Designing a minibinder for Hdd11-like from Samia ricini

The starting design is a helical minibinder of 80 residues that lays its third and fourth helices against a surface made mostly of loops on its target, the putative defense protein Hdd11-like from Samia ricini. All structures and binding changes here are computed predictions, not measurements.

The target sequence: YPTGAPPSACFDMIPGHAADVQTVPAPYTITTAVSSVKAGHSIDVVISGKTPEDKMAGILLEARQGDKIVGTWTVSPDDTFSQPLNCGEPNNAVTHKMHAKELDRQTVSYPWTAPKDLEGDVVFKVTIVKSYAVFWVGIESAPVKVLSH

The starting binder: MDFFRIMAGMSAEEKKRFIERIIAFLMNRVREKLRSGALSPIQAQKALRYLQDLYQILQEQGPSKYISEQLSEVYDFLFN

Predicted starting complex, target first:
Amino acid sequence: YPTGAPPSACFDMIPGHAADVQTVPAPYTITTAVSSVKAGHSIDVVISGKTPEDKMAGILLEARQGDKIVGTWTVSPDDTFSQPLNCGEPNNAVTHKMHAKELDRQTVSYPWTAPKDLEGDVVFKVTIVKSYAVFWVGIESAPVKVLSH
Amino acid sequence: MDFFRIMAGMSAEEKKRFIERIIAFLMNRVREKLRSGALSPIQAQKALRYLQDLYQILQEQGPSKYISEQLSEVYDFLFN
């Protein structure tokens, strides 16, 4: 949606756009600087377009363990591009705000906090809208291991 | 199509009316594509919902570069 992803998109991560999803490799990456994090601690998750032309008009970002949406995201209230989304639990996803096209981002980064009681592999998944007709669903990071307390 | 450039020099009231006409025009195009089978019923529902959301934003916030840019993208999708 123009004002951000609706809660109904939480599981399938599909934008409400009439075009078909892109099947070619996405020109975006989702990465972390480290491959592990202690439960209850935070890491930065970076989403980046491969060229300056690969900007993001819309996003839906989640951390998953299997099919469960886990952890919490920190998004500044002053962020002009992004806002948190509640996908069944508070602030467990990040989506876009309505913004002018000049404010589309090539690169964004968000702190993700692992749940205190989680252990095991987590994969970050992002849906990215480049334009109304051009979007990719569920681009994945490499796994990040959440280490028990 | 670059609706933002086309509306250069219009007053706010003129822009609002022009955007309303663009939205109606694009909704008719969605219905045409549905009738021809170029869009599935689900695709048509998604396109009409998106145009309805832009209409609501127009009513609540007035004309903006954002709405014009989104309409241009929907136009390009519907007309290639």

On the binder's third helix, Gln43 and Lys46 meet the target loop from Gly16 to Ala18, while Tyr50, Asp53, Leu54 and Ile57 gather around target Pro2. On the fourth, Lys65 and Glu73 form salt bridges with target Glu102 and Lys101, respectively. Binder Tyr66 touches target Pro2, Met98 and His99, and binder Val74 and Phe77 rest against target Tyr132. Each step makes one or more swaps in the best design so far, the incumbent, and is judged against it.

What does swapping binder alanine 47 to glycine do to affinity? It raises predicted affinity slightly, and this variant becomes the incumbent. Both residues, on the third helix, only graze target Ala18 and Tyr132. Nearby, binder Gln43 gains a hydrogen bond to target Asp20. Glycine usually costs a helix some stability, but removing the methyl group may let this stretch settle a little differently against the loop.

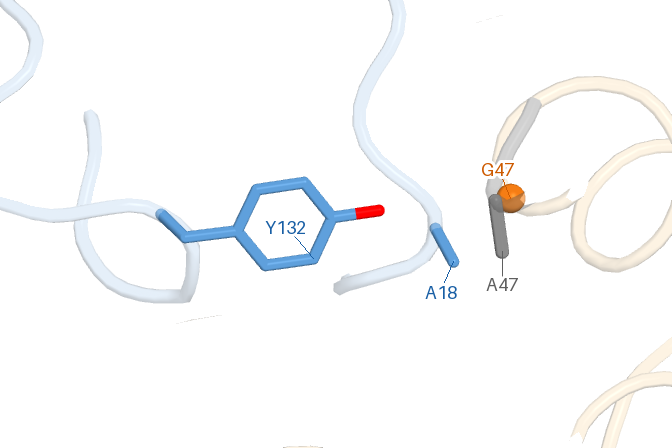
Alanine 47 to glycine beside target Ala18 and Tyr132, with the old side chain in gray, the new residue in orange and the target's residues in blue. Here and below, any dashes link polar atoms that lie close in one sampled model; the description keeps to bonds found in a majority of the models.

Is the variant with lysine 46 to arginine a stronger binder than the incumbent? No, it is predicted to be about equivalent, so lysine stays. Either side chain reaches from the third helix to target Gly16 and His17, as might be expected of two long, positive residues. Elsewhere, binder Leu39 picks up target Ala18, while binder Glu69 loses its hydrogen bond to the backbone of target Lys101, changes that may offset each other.

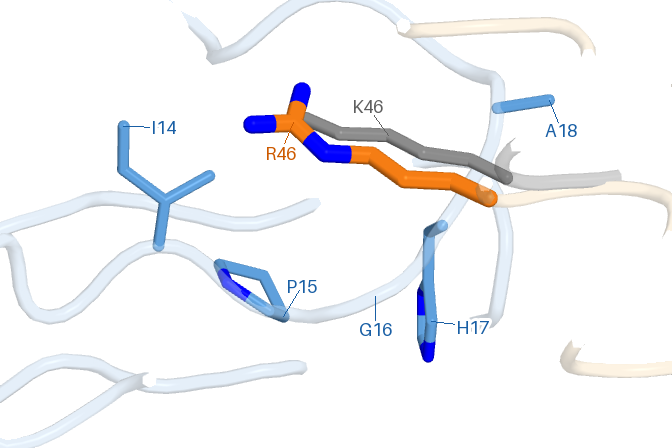
Lysine 46 to arginine, with the target loop from Ile14 to Ala18.

Does tyrosine 50 to phenylalanine give the target a stronger partner? Yes, slightly stronger in the model, and the swap is kept. This third-helix ring lies against target Pro2, His17 and Tyr132 with or without its hydroxyl group. That suggests the ring does the useful work, though the unchanged contacts do not explain the small gain.

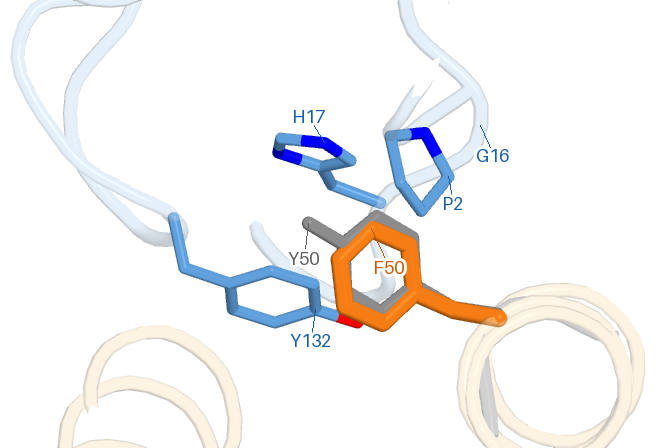
Tyrosine 50 to phenylalanine among target Pro2, Gly16, His17 and Tyr132.

Is there any binding penalty from lysine 65 to arginine together with glutamate 73 to tyrosine? Yes, a large predicted penalty, and both swaps are dropped. In the incumbent's fourth helix, Lys65 pairs with target Glu102, while Glu73 pairs with target Lys101, touches Ser131 and hydrogen bonds to the backbone of Tyr132. The variant cannot be placed reliably on the target. Arginine keeps its position's charge whereas tyrosine does not, which makes position 73 the likelier cause, but this step cannot separate the two.

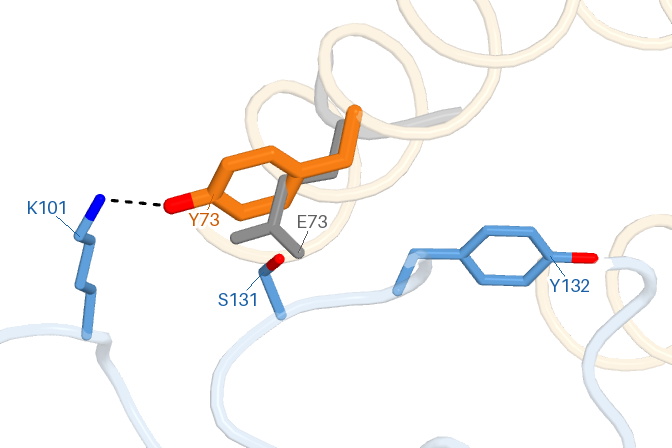
Glutamate 73 to tyrosine, with target Lys101, Ser131 and Tyr132.

Is the binder weaker or stronger with alanine 24 to proline and glutamine 43 to asparagine? It is predicted to be slightly stronger, and both swaps carry forward. Position 24, on the second helix, has no lasting contact with the target before or after. On the third helix, the shorter Asn43 does what glutamine does, touching target Ala18 and hydrogen bonding to its backbone and to Asp20. The contacts offer no reason for the gain, and neither swap can take the credit alone.

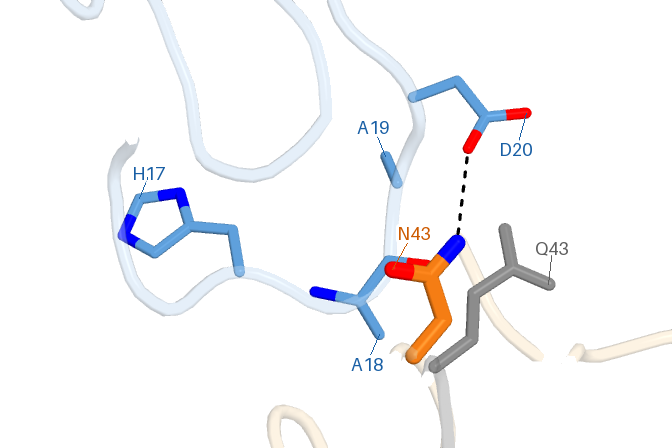
Glutamine 43 to asparagine beside target His17, Ala18, Ala19 and Asp20.

What happens to affinity on changing arginine 21 to alanine? Computed affinity stays about level, and the incumbent keeps its arginine. Neither residue engages the target from this site on the second helix, which probably accounts for the indifference. There are small shifts elsewhere: target Tyr1 trades contact with binder Arg49 for contact with Phe50, and binder Ile57 reaches target Thr3.

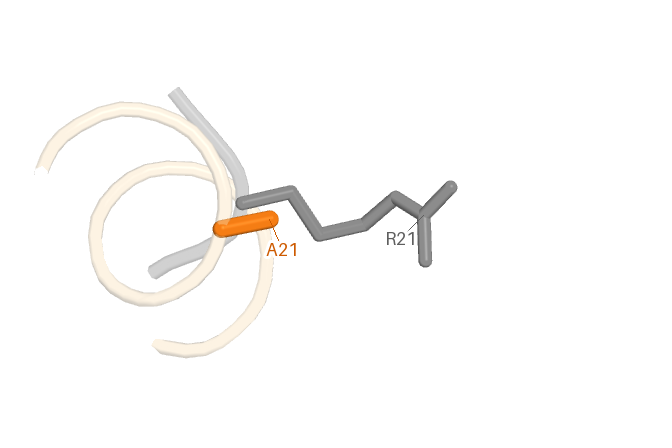
Arginine 21 to alanine, with no target residue near enough to be drawn.

Does aspartate 53 to tryptophan make a stronger binder than the incumbent? Yes, far stronger by prediction, and it takes over as the incumbent. From the third helix, aspartate touches target Pro2, whereas tryptophan lies against target Met98. A broad aromatic ring suits methionine's flexible, nonpolar side chain, and covering it is a plausible source of the gain. The surroundings adjust too: binder Lys65 gains target Ala100, binder Arg49 leaves target Tyr1, and binder Leu54 and Ile57 leave target Pro2.

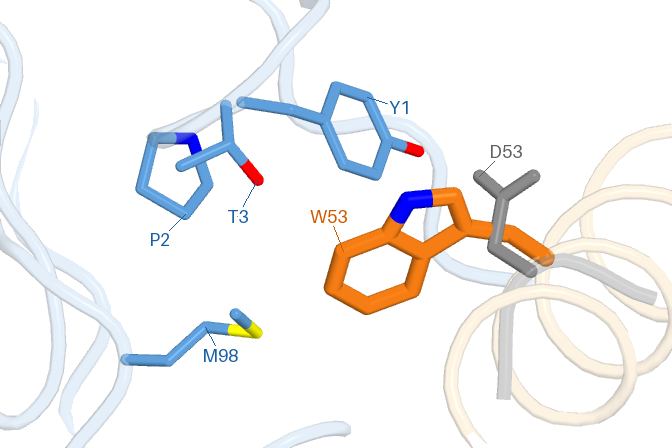
Aspartate 53 to tryptophan, with target Tyr1, Pro2, Thr3 and Met98.

Does tyrosine 66 to leucine carry a binding penalty? Yes, a heavy one in the model, so tyrosine remains. In the incumbent this fourth-helix ring rests on target Met98 and His99, and with leucine no dependable bound arrangement emerges. Leucine is nonpolar but branched, so it may be unable to replace a flat ring against methionine and histidine.

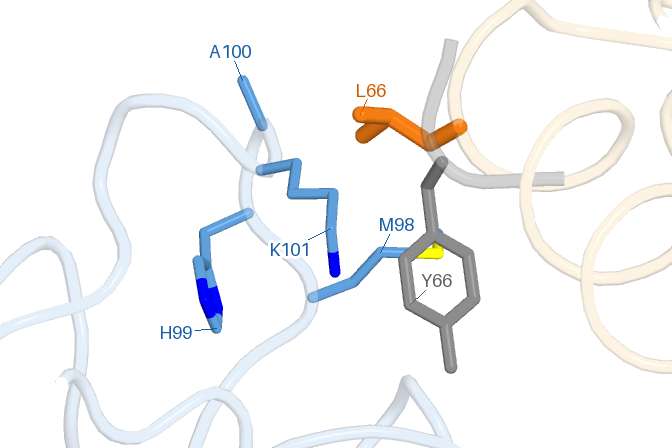
Tyrosine 66 to leucine, with target Met98, His99, Ala100 and Lys101.

Would tryptophan 53 to glutamine weaken or strengthen binding? It is predicted to weaken it greatly, and tryptophan stays. Glutamine touches target Tyr1 instead of Met98. Binder Ile57 and Tyr66 return to target Pro2, but binder Lys65, Tyr66 and Glu73 lose touch with target Ala100, His99 and Ser131, respectively. With aspartate and glutamine both well behind tryptophan, the inference is that removing the negative charge is not enough and the large ring itself matters.

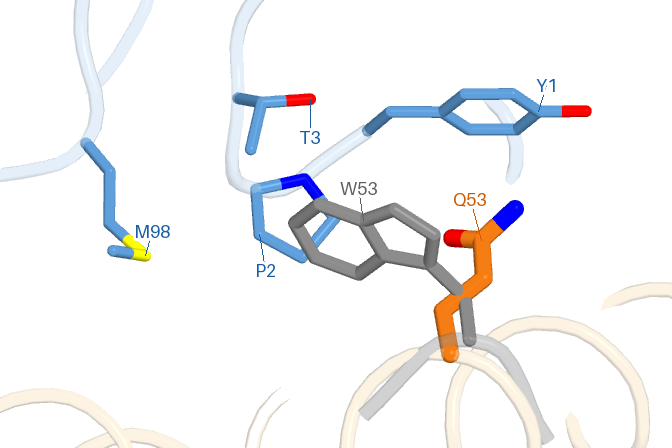
Tryptophan 53 to glutamine near target Tyr1, Pro2, Thr3 and Met98.

Weaker or stronger: the binder with phenylalanine 50 to arginine? Far weaker, the model says, and the swap is discarded. The incumbent's Phe50 now sits against target Tyr1, His17 and Tyr132, while the arginine variant finds no convincing fit. Arginine can stack on aromatic rings, but here the cost of shielding its charge from water may outweigh any such benefit.

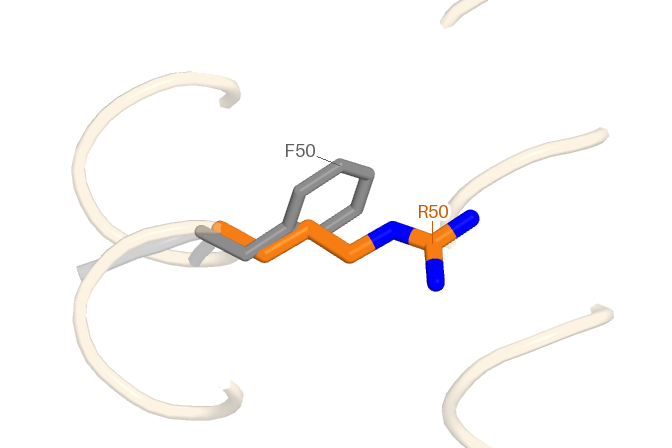
Phenylalanine 50 to arginine, with the old binder laid onto the new pose and no target residue close enough to be drawn.

How does phenylalanine 50 to valine affect affinity? It sharply reduces predicted affinity, leaving the incumbent in place. The variant's placement is too uncertain to read contacts from. Valine is nonpolar but short, and probably cannot span target Tyr1, His17 and Tyr132 as the ring does. Its branching close to the backbone also tends to suit helices poorly.

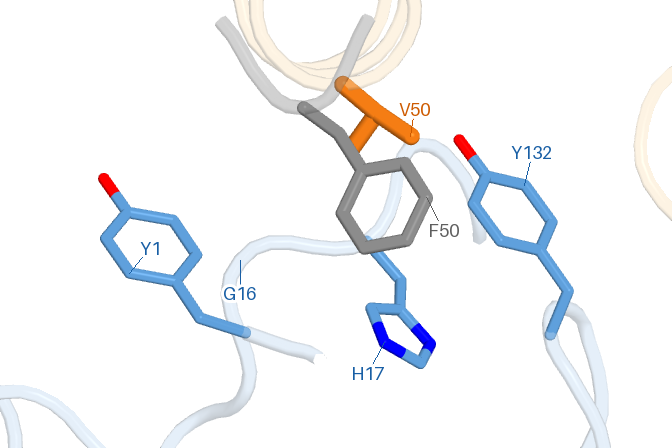
Phenylalanine 50 to valine, with target Tyr1, Gly16, His17 and Tyr132.

Is the variant with glutamate 69 to tyrosine a stronger binder? No, it is computed to be much weaker, and glutamate is retained. Glu69, on the fourth helix, leans on target Lys101 and hydrogen bonds to its backbone, although it lies near the like charge of target Glu102. Tyrosine removes that repulsion and still touches and hydrogen bonds to Lys101, but no longer through the backbone. Binder Glu73 loses its salt bridge to that lysine, and binder Lys65 and Tyr66 lose target Ala100 and His99. New contacts with target Pro2 and Tyr132 apparently cannot make up for the disturbed network.

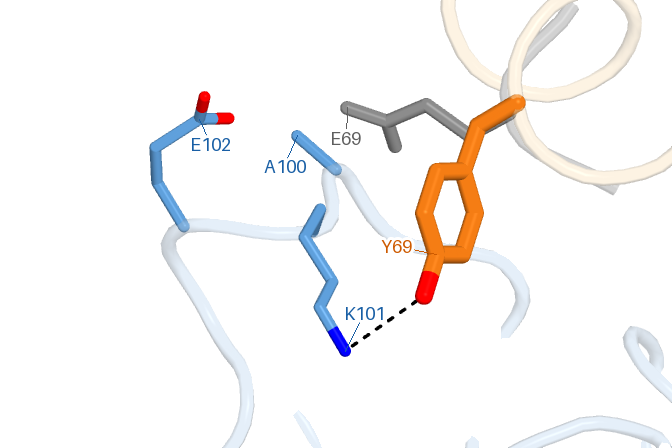
Glutamate 69 to tyrosine beside target Ala100, Lys101 and Glu102.

Does the target get a stronger partner from tyrosine 66 to alanine? No, a weaker one is predicted, and the incumbent stands. Alanine still touches target Met98 but misses His99. Binder Trp53 leaves target Met98 to hydrogen bond with Thr3, and binder Glu73 loses target Ser131, while binder Ile57 and Gln70 gain target Thr3 and Pro2. Both replacements at position 66 suggest that the tyrosine helps seat this part of the interface. Size alone is no explanation, since alanine costs less than leucine.

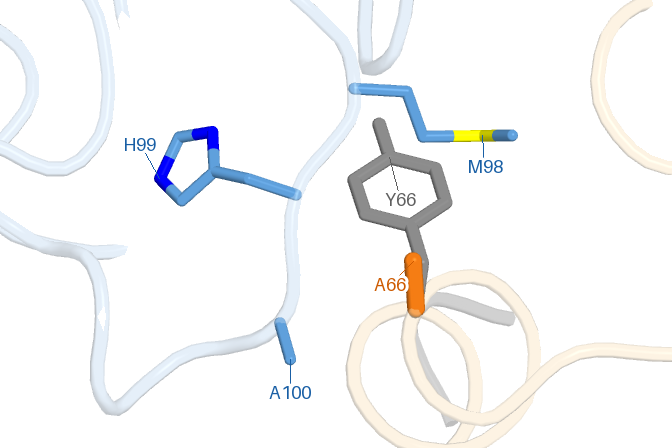
Tyrosine 66 to alanine, with target Met98, His99 and Ala100.

Any binding penalty from phenylalanine 50 to leucine? Yes, the predicted penalty is large, and phenylalanine stays. Without the ring against target Tyr1, His17 and Tyr132, the model again gives no trustworthy complex. Leucine, valine and arginine all fare badly where tyrosine and phenylalanine are accepted, which suggests that this cluster of target rings calls for an aromatic partner.

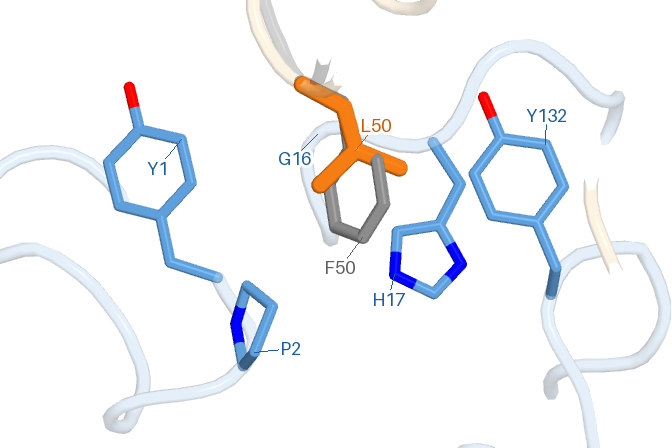
Phenylalanine 50 to leucine, with target Tyr1, Pro2, Gly16, His17 and Tyr132.

The best design overall combines alanine 24 to proline, glutamine 43 to asparagine, alanine 47 to glycine, tyrosine 50 to phenylalanine and aspartate 53 to tryptophan. It is predicted to bind far better than the starting design, with moderate confidence in the modelled interface.

The final binder: MDFFRIMAGMSAEEKKRFIERIIPFLMNRVREKLRSGALSPINAQKGLRFLQWLYQILQEQGPSKYISEQLSEVYDFLFN

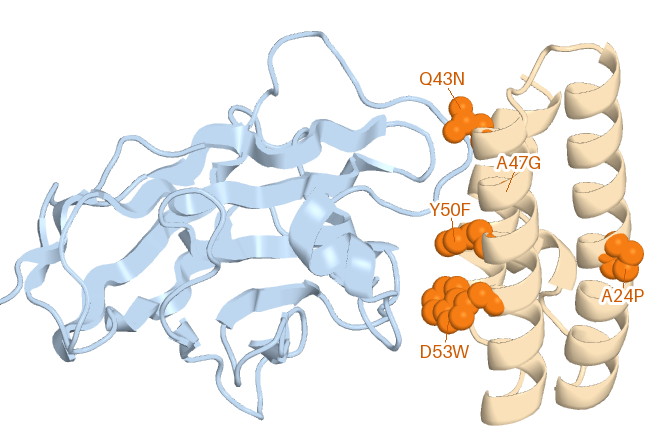
The whole final complex, with the target in pale blue, the binder in pale orange and the side chains that differ from the start as orange spheres.

What does this target want from a binder? The predictions favor an aromatic center: phenylalanine at binder position 50 against target Tyr1, His17 and Tyr132, tryptophan at 53 against Met98, and tyrosine at 66 against Met98 and His99. The tryptophan brings the largest predicted gain. Binder Ile57, Val74 and Phe77 add nonpolar contact, though no step tests them.

Around that center, the predictions favor keeping the polar network, with binder Glu69 and Glu73 holding target Lys101 and binder Lys65 paired with target Glu102. Along the target loop from Gly16 to Asp20, they accept an amide at binder position 43 and either lysine or arginine at 46, and slightly prefer glycine to alanine at 47. They argue against nonaromatic replacements at 50 and 66, smaller polar residues at 53, tyrosine at 69, and arginine at 65 combined with tyrosine at 73.